Biochemist: How does a helical minibinder grip a surface that mixes greasy strands and aromatic loops with charges of both signs? The target is a DUF4265 domain-containing protein from Actinomycetes.

Its sequence is: MSVRYLYTTLNSGRVIADTDTFLSEGKQQWPDCRTISVASADREVDVEILTPPDGASTIISHFRDGRLISVGGADFEEAADIAVWVRSLNPDPNLMLWFTTNSFDGHTVLTPGITAQEVIDQWVDHREHDPFVEYPEYLS

The 68-residue starting binder is: HKTLKELMEEAKEAAKKGPREFKKVNREYVKAVEKAEEEGEDEEEIAKARESIEKSVRTIGEMIVAKQ

Structural biologist: The structures and binding effects here are inferred by computation, not observed in experiments. Each design is compared with the template, meaning the best binder so far, and all mutations are in the binder.

Biochemist: What does isoleucine 60 to valine do? The isoleucine, on helix 3, rests against target Phe104.

Structural biologist: Predicted affinity increases, so this becomes the template. Valine keeps that contact, while binder Glu54 and Arg58 now reach target Leu68. A smaller side chain may let the helix settle closer.

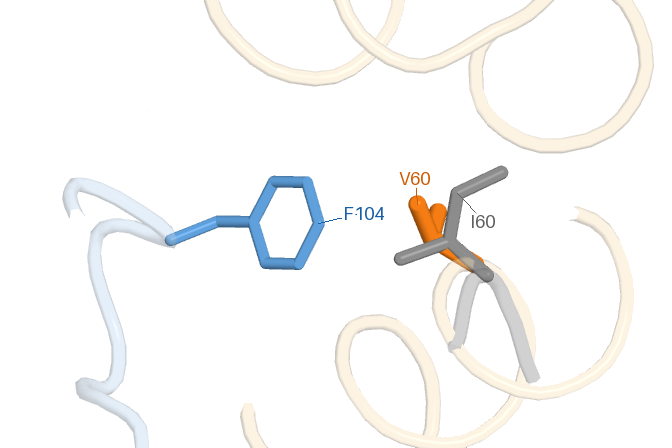
Isoleucine 60 to valine beside target Phe104, with the old side chain gray, the new one orange and target residues blue. The close-ups each come from a single predicted structure, whose polar contacts are dashed; some don't hold up in repeat predictions, and the text doesn't count them.

Biochemist: And methionine 63 to glutamine, where the template makes no lasting contact?

Structural biologist: It is predicted to be neutral, and neutral mutations are not kept. Glutamine finds no partner either.

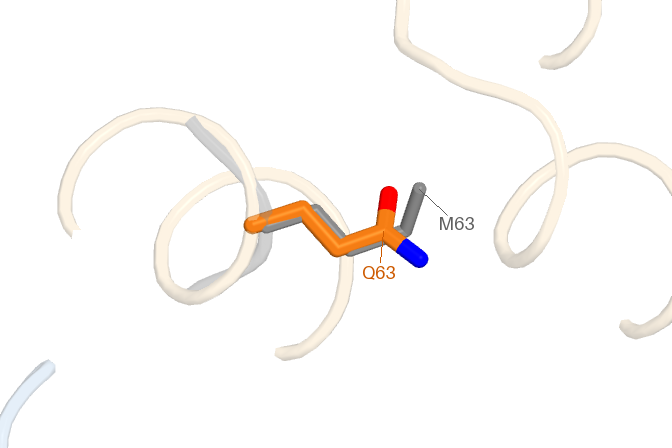
Methionine 63 to glutamine, with no target residue near enough to show.

Biochemist: Binder Ala47 touches target Arg43. What about alanine 47 to leucine?

Structural biologist: Predicted affinity holds steady. Leucine meets the same arginine, apparently gaining little from its extra carbons.

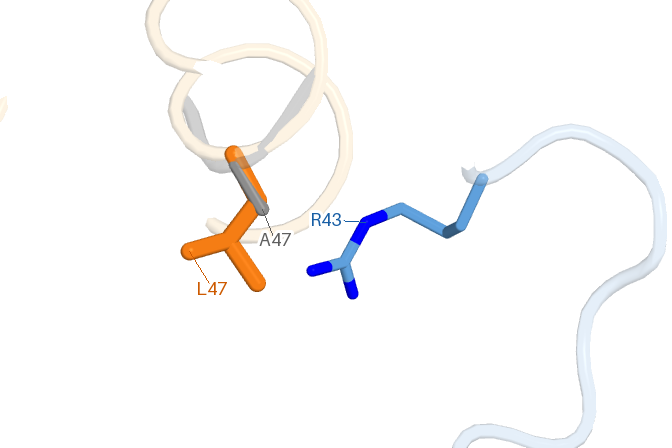
Alanine 47 to leucine beside target Arg43.

Biochemist: Back against target Phe104, how does valine 60 to tyrosine fare?

Structural biologist: It is expected to reduce affinity, so valine stays. Tyrosine touches target Phe104 and Phe132, but the two contacts with target Leu68 disappear. The bulky ring may prop the helix away.

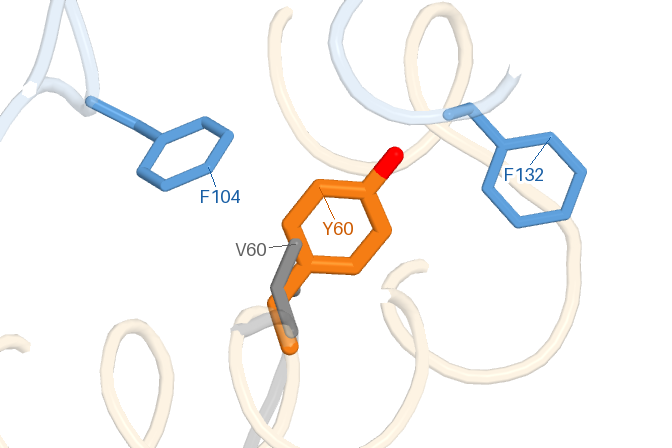
Valine 60 to tyrosine with target Phe104 and Phe132.

Biochemist: On helix 2, binder Phe22 only grazes target Phe104. What follows from phenylalanine 22 to tryptophan?

Structural biologist: The mutation is predicted to be beneficial and joins the template. Tryptophan lies against Phe104, and binder Arg20 regains a contact with target Phe132. The larger ring probably fills space that phenylalanine leaves open.

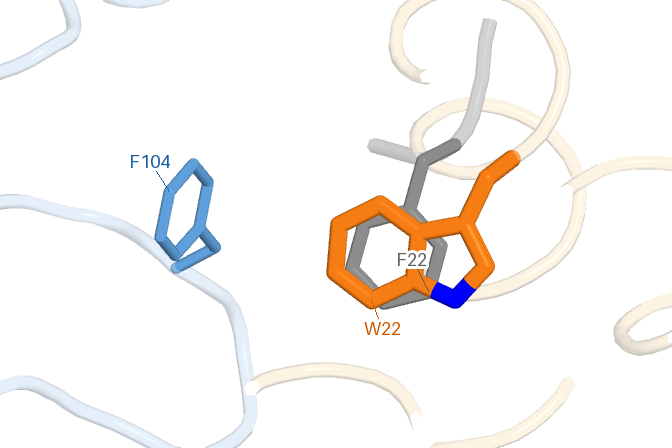
Phenylalanine 22 to tryptophan beside target Phe104.

Biochemist: What about arginine 50 to lysine? The arginine sits against another positive residue, target Arg4.

Structural biologist: Predicted affinity is essentially unchanged. Lysine keeps both the contact and the charge, so any repulsion presumably remains.

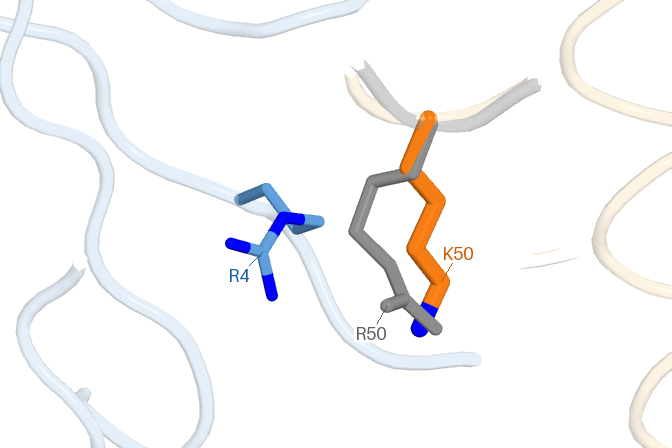
Arginine 50 to lysine beside target Arg4.

Biochemist: Binder Glu62 touches target Leu10 and forms a salt bridge with target Arg67. Does glutamate 62 to aspartate matter?

Structural biologist: It is predicted to be neutral. The shorter acid still reaches both partners, which likely explains the tolerance.

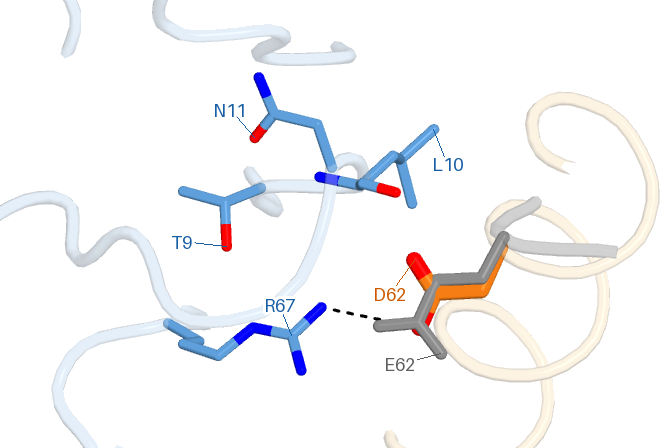
Glutamate 62 to aspartate with target Thr9, Leu10, Asn11 and Arg67.

Biochemist: And lysine 48 to alanine, where the lysine pairs with target Asp42?

Structural biologist: No real change in affinity is expected. Alanine loses the salt bridge, suggesting that this pair adds little, as is common when water competes for charges.

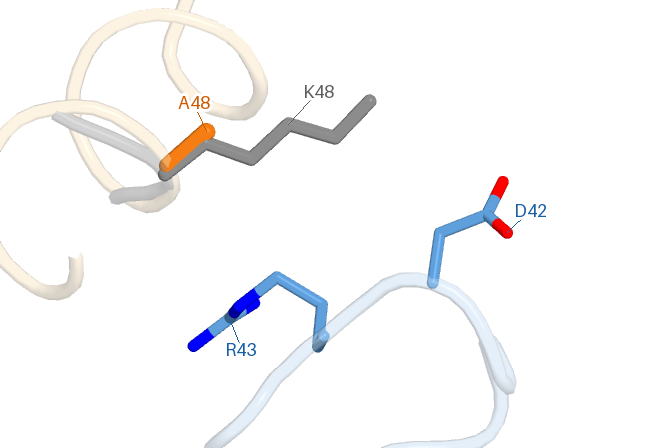
Lysine 48 to alanine with target Asp42 and Arg43.

Biochemist: The binder's Glu44 pairs with target Arg43 but lies near acidic target Asp42. What does glutamate 44 to aspartate do?

Structural biologist: The prediction is neutral. Aspartate gives up the bridge and stays near Asp42, so this pairing also seems dispensable.

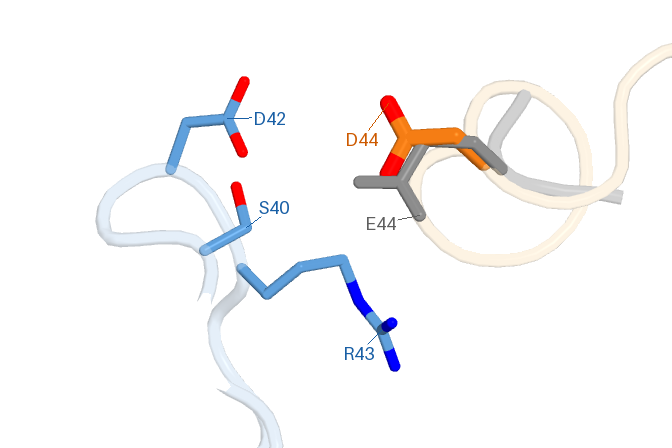
Glutamate 44 to aspartate with target Ser40, Asp42 and Arg43.

Biochemist: One design combines glutamate 51 to glutamine with glutamate 54 to phenylalanine. Glu51 pairs with target Arg43, touches target Phe63 and hydrogen-bonds to the backbone of target Glu44 and Val45. Glu54 pairs with target Arg4, hydrogen-bonds to target Ser70 and touches target Leu6 and Leu68. What happens?

Structural biologist: Predicted affinity decreases, and the template stands. Gln51 loses the salt bridge and the bond to Val45. Phe54 spreads onto target Phe63 and Asn102 but forms neither of glutamate's polar links. Added packing apparently cannot repay those losses, though this design cannot separate the two mutations.

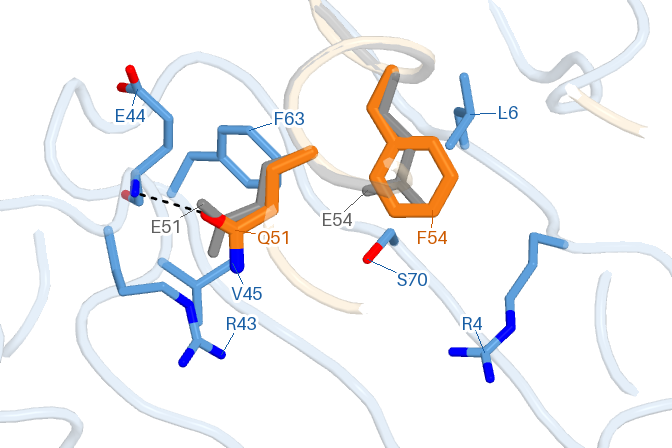
Glutamate 54 to phenylalanine and glutamate 51 to glutamine, with target residues including Arg4, Arg43, Val45 and Ser70.

Biochemist: How about valine 65 to phenylalanine? The valine contacts target Leu10, Met96 and Leu139.

Structural biologist: Affinity is expected to stay similar. The ring keeps Leu10 and Met96 and swaps Leu139 for target Asn11, perhaps an even trade.

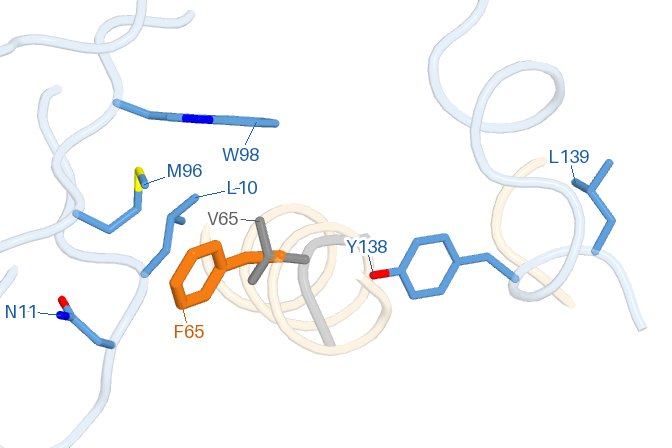
Valine 65 to phenylalanine, with target residues including Leu10, Asn11, Met96 and Leu139.

Biochemist: Lysine 35 to glutamate reverses a charge that has no stable partner on the target. Is there any effect?

Structural biologist: It is predicted to be neutral. Glutamate also makes no lasting contact, probably lying too far away to matter.

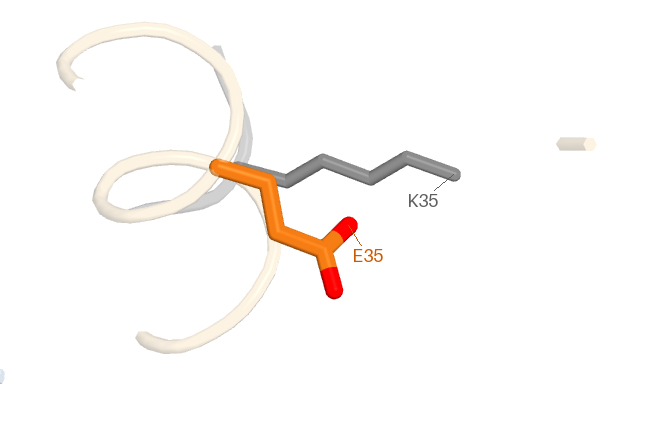
Lysine 35 to glutamate, with no target residue near enough to show.

Biochemist: What of glutamate 54 to methionine, given that glutamate's polar links to target Arg4 and Ser70?

Structural biologist: Predicted affinity hardly moves. Methionine loses both links but nestles among target Arg4, Leu6, Phe63, Leu68 and Ser70. Flexible hydrophobic packing may compensate, so an acid seems optional here.

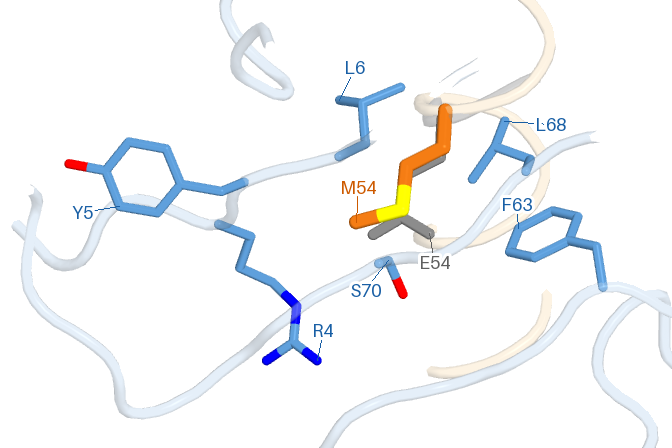
Glutamate 54 to methionine, with target residues including Arg4, Leu6, Phe63 and Ser70.

Biochemist: Suppose lysine 55 to leucine accompanies methionine 63 to glutamine. The lysine touches target Phe63 and pairs with target Glu44, while the methionine has no regular partner.

Structural biologist: Together they are predicted to be neutral. Leucine touches both residues without the salt bridge, and Gln63 stays unengaged. Packing may be enough at position 55.

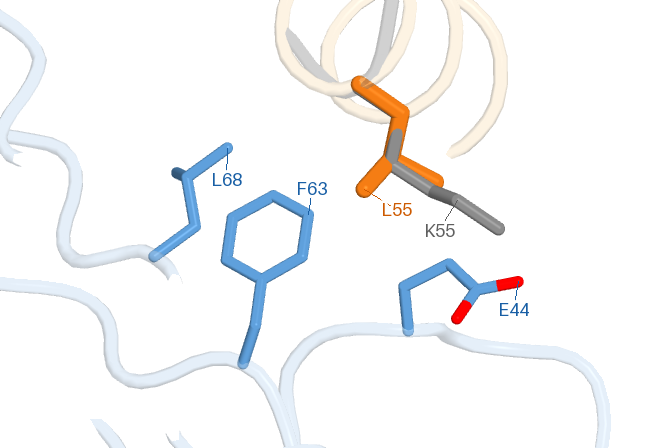
Lysine 55 to leucine with target Glu44, Phe63 and Leu68.

Biochemist: What about lysine 23 to leucine with arginine 50 to lysine? Binder Lys23 skims target Ser103, Phe104, His126 and Phe132, and binder Arg50 adjoins target Arg4.

Structural biologist: This design is expected to enhance affinity, and both mutations enter the template. Leu23 settles on Phe104, while Lys50 stays against Arg4. Binder Arg27 gains a salt bridge to target Asp105 and a hydrogen bond to the Ser103 backbone. Since Lys50 alone is predicted to be neutral, leucine probably drives the gain by giving the aromatic ring a nonpolar neighbor.

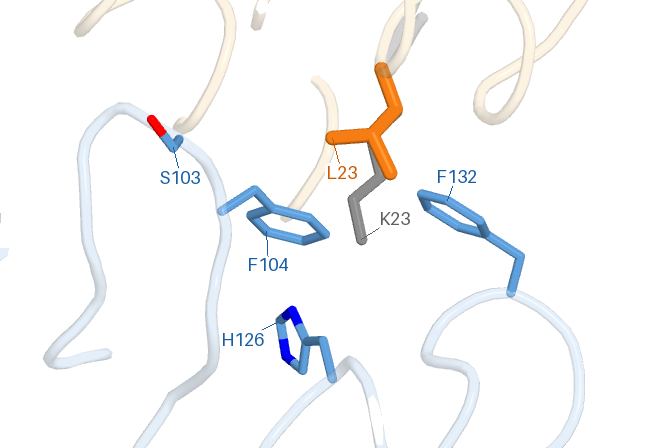
Lysine 23 to leucine with target Ser103, Phe104, His126 and Phe132.

Biochemist: And arginine 20 to lysine with isoleucine 53 to alanine? The arginine pairs with target Asp130 and touches target Phe132, and the isoleucine rests on target Asn102.

Structural biologist: Predicted affinity decreases sharply, so neither is kept. Lys20 retains both partners, but Ala53 loses Asn102, and packing on target Arg4, Arg43 and Leu68 thins elsewhere. A gap at position 53 is a plausible cause, although neither mutation is tested alone.

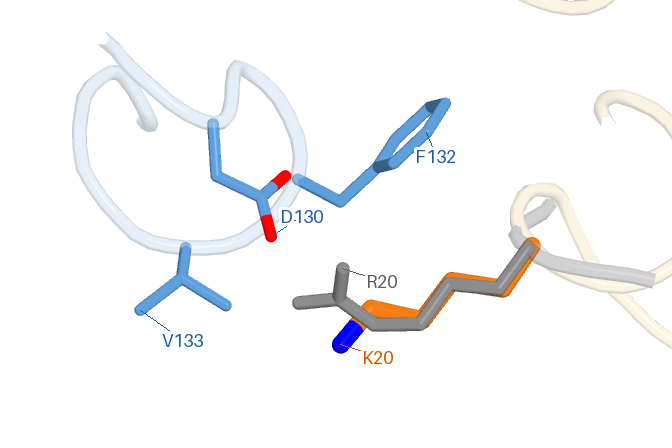
Arginine 20 to lysine with target Asp130, Phe132 and Val133.

Biochemist: How does glutamate 54 to aspartate fare alongside glutamate 62 to leucine? Those glutamates pair with target Arg4 and Arg67, respectively.

Structural biologist: The combination is predicted to be neutral. Asp54 keeps its links to target Arg4 and Ser70 but leaves target Leu68, and Leu62 touches target Leu10 with no salt bridge. Binder Leu23 and Arg27 lose contacts, while binder Arg58 gains hydrogen bonds to target Thr8 and Thr9, so the changes may cancel.

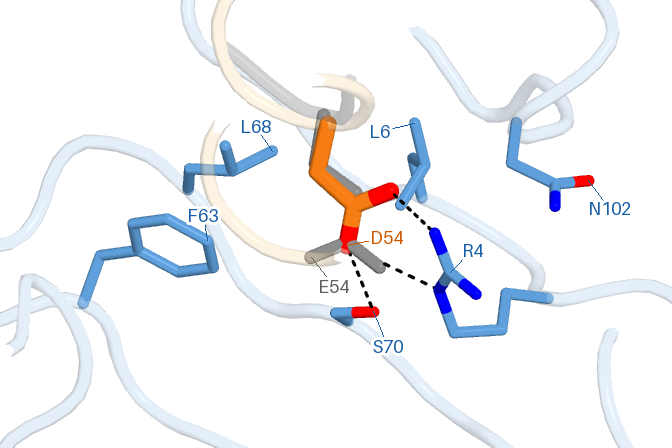
Glutamate 54 to aspartate, with target residues including Arg4, Leu6, Leu68 and Ser70.

Biochemist: Binder Arg58 pairs with target Asp65 and lies along target Thr8, Arg67 and Leu68. What does arginine 58 to proline do?

Structural biologist: It is predicted to be strongly deleterious and is discarded. Proline holds none of those contacts, the binder shifts, and helix 2 loses links to target Asn102, Ser103 and Asp105. Lacking a backbone amide hydrogen, proline probably also distorts helix 3.

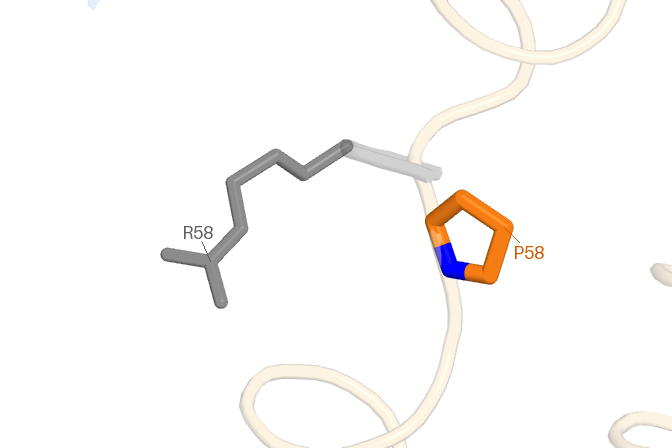
Arginine 58 to proline, with the old binder overlaid on the new pose and no target residue near enough to show.

Biochemist: And glutamate 51 to methionine, where the acid engages target Arg43 and the backbone of target Glu44 and Val45?

Structural biologist: That is expected to reduce affinity. Methionine touches the same residues but makes neither the salt bridge nor the hydrogen bonds. As the design containing Gln51 also suggests, this loop seems to prefer a carboxylate.

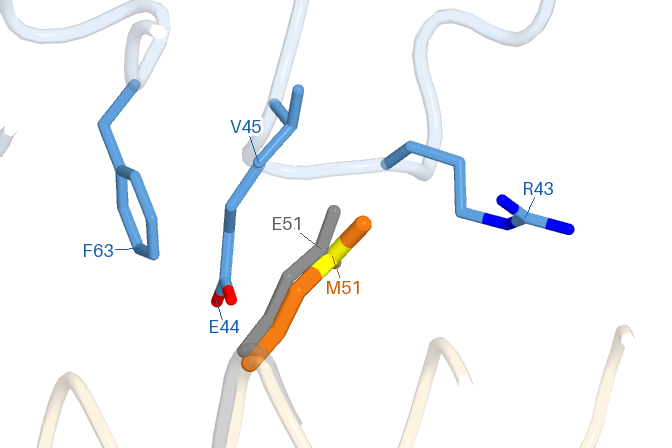
Glutamate 51 to methionine with target Arg43, Glu44, Val45 and Phe63.

Biochemist: Which design comes out best overall?

Structural biologist: The one carrying isoleucine 60 to valine, phenylalanine 22 to tryptophan, lysine 23 to leucine and arginine 50 to lysine. Its predicted affinity is far above that of the start, and its interface is modelled with confidence.

Its sequence is: HKTLKELMEEAKEAAKKGPREWLKVNREYVKAVEKAEEEGEDEEEIAKAKESIEKSVRTVGEMIVAKQ

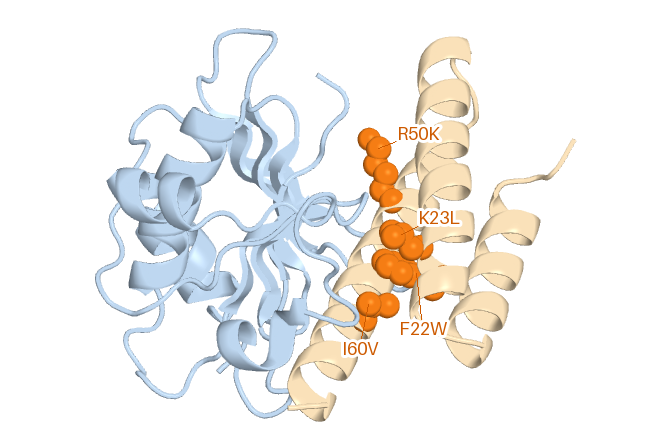
The final complex, with the target pale blue, the binder pale orange and side chains that differ from the start as orange spheres.

Biochemist: So what does this target want from a binder?

Structural biologist: The predictions favor a fitted nonpolar cluster around target Phe104, with a large aromatic at binder position 22, leucine at 23 and a small valine at 60. Along helix 3, they favor glutamate at 51 for the target's Arg43 to Val45 loop, and probably a bulky aliphatic at 53 against target Asn102. Arginine at 58, paired with target Asp65, looks worth keeping, though its only comparison is proline.

Binder positions 35, 44, 47, 48, 50, 54, 55, 62, 63 and 65 each tolerate some substitution, and several salt bridges appear expendable. The predictions argue against a bulky ring at 60, losing the carboxylate at 51, proline at 58, and alanine at 53 combined with lysine at 20.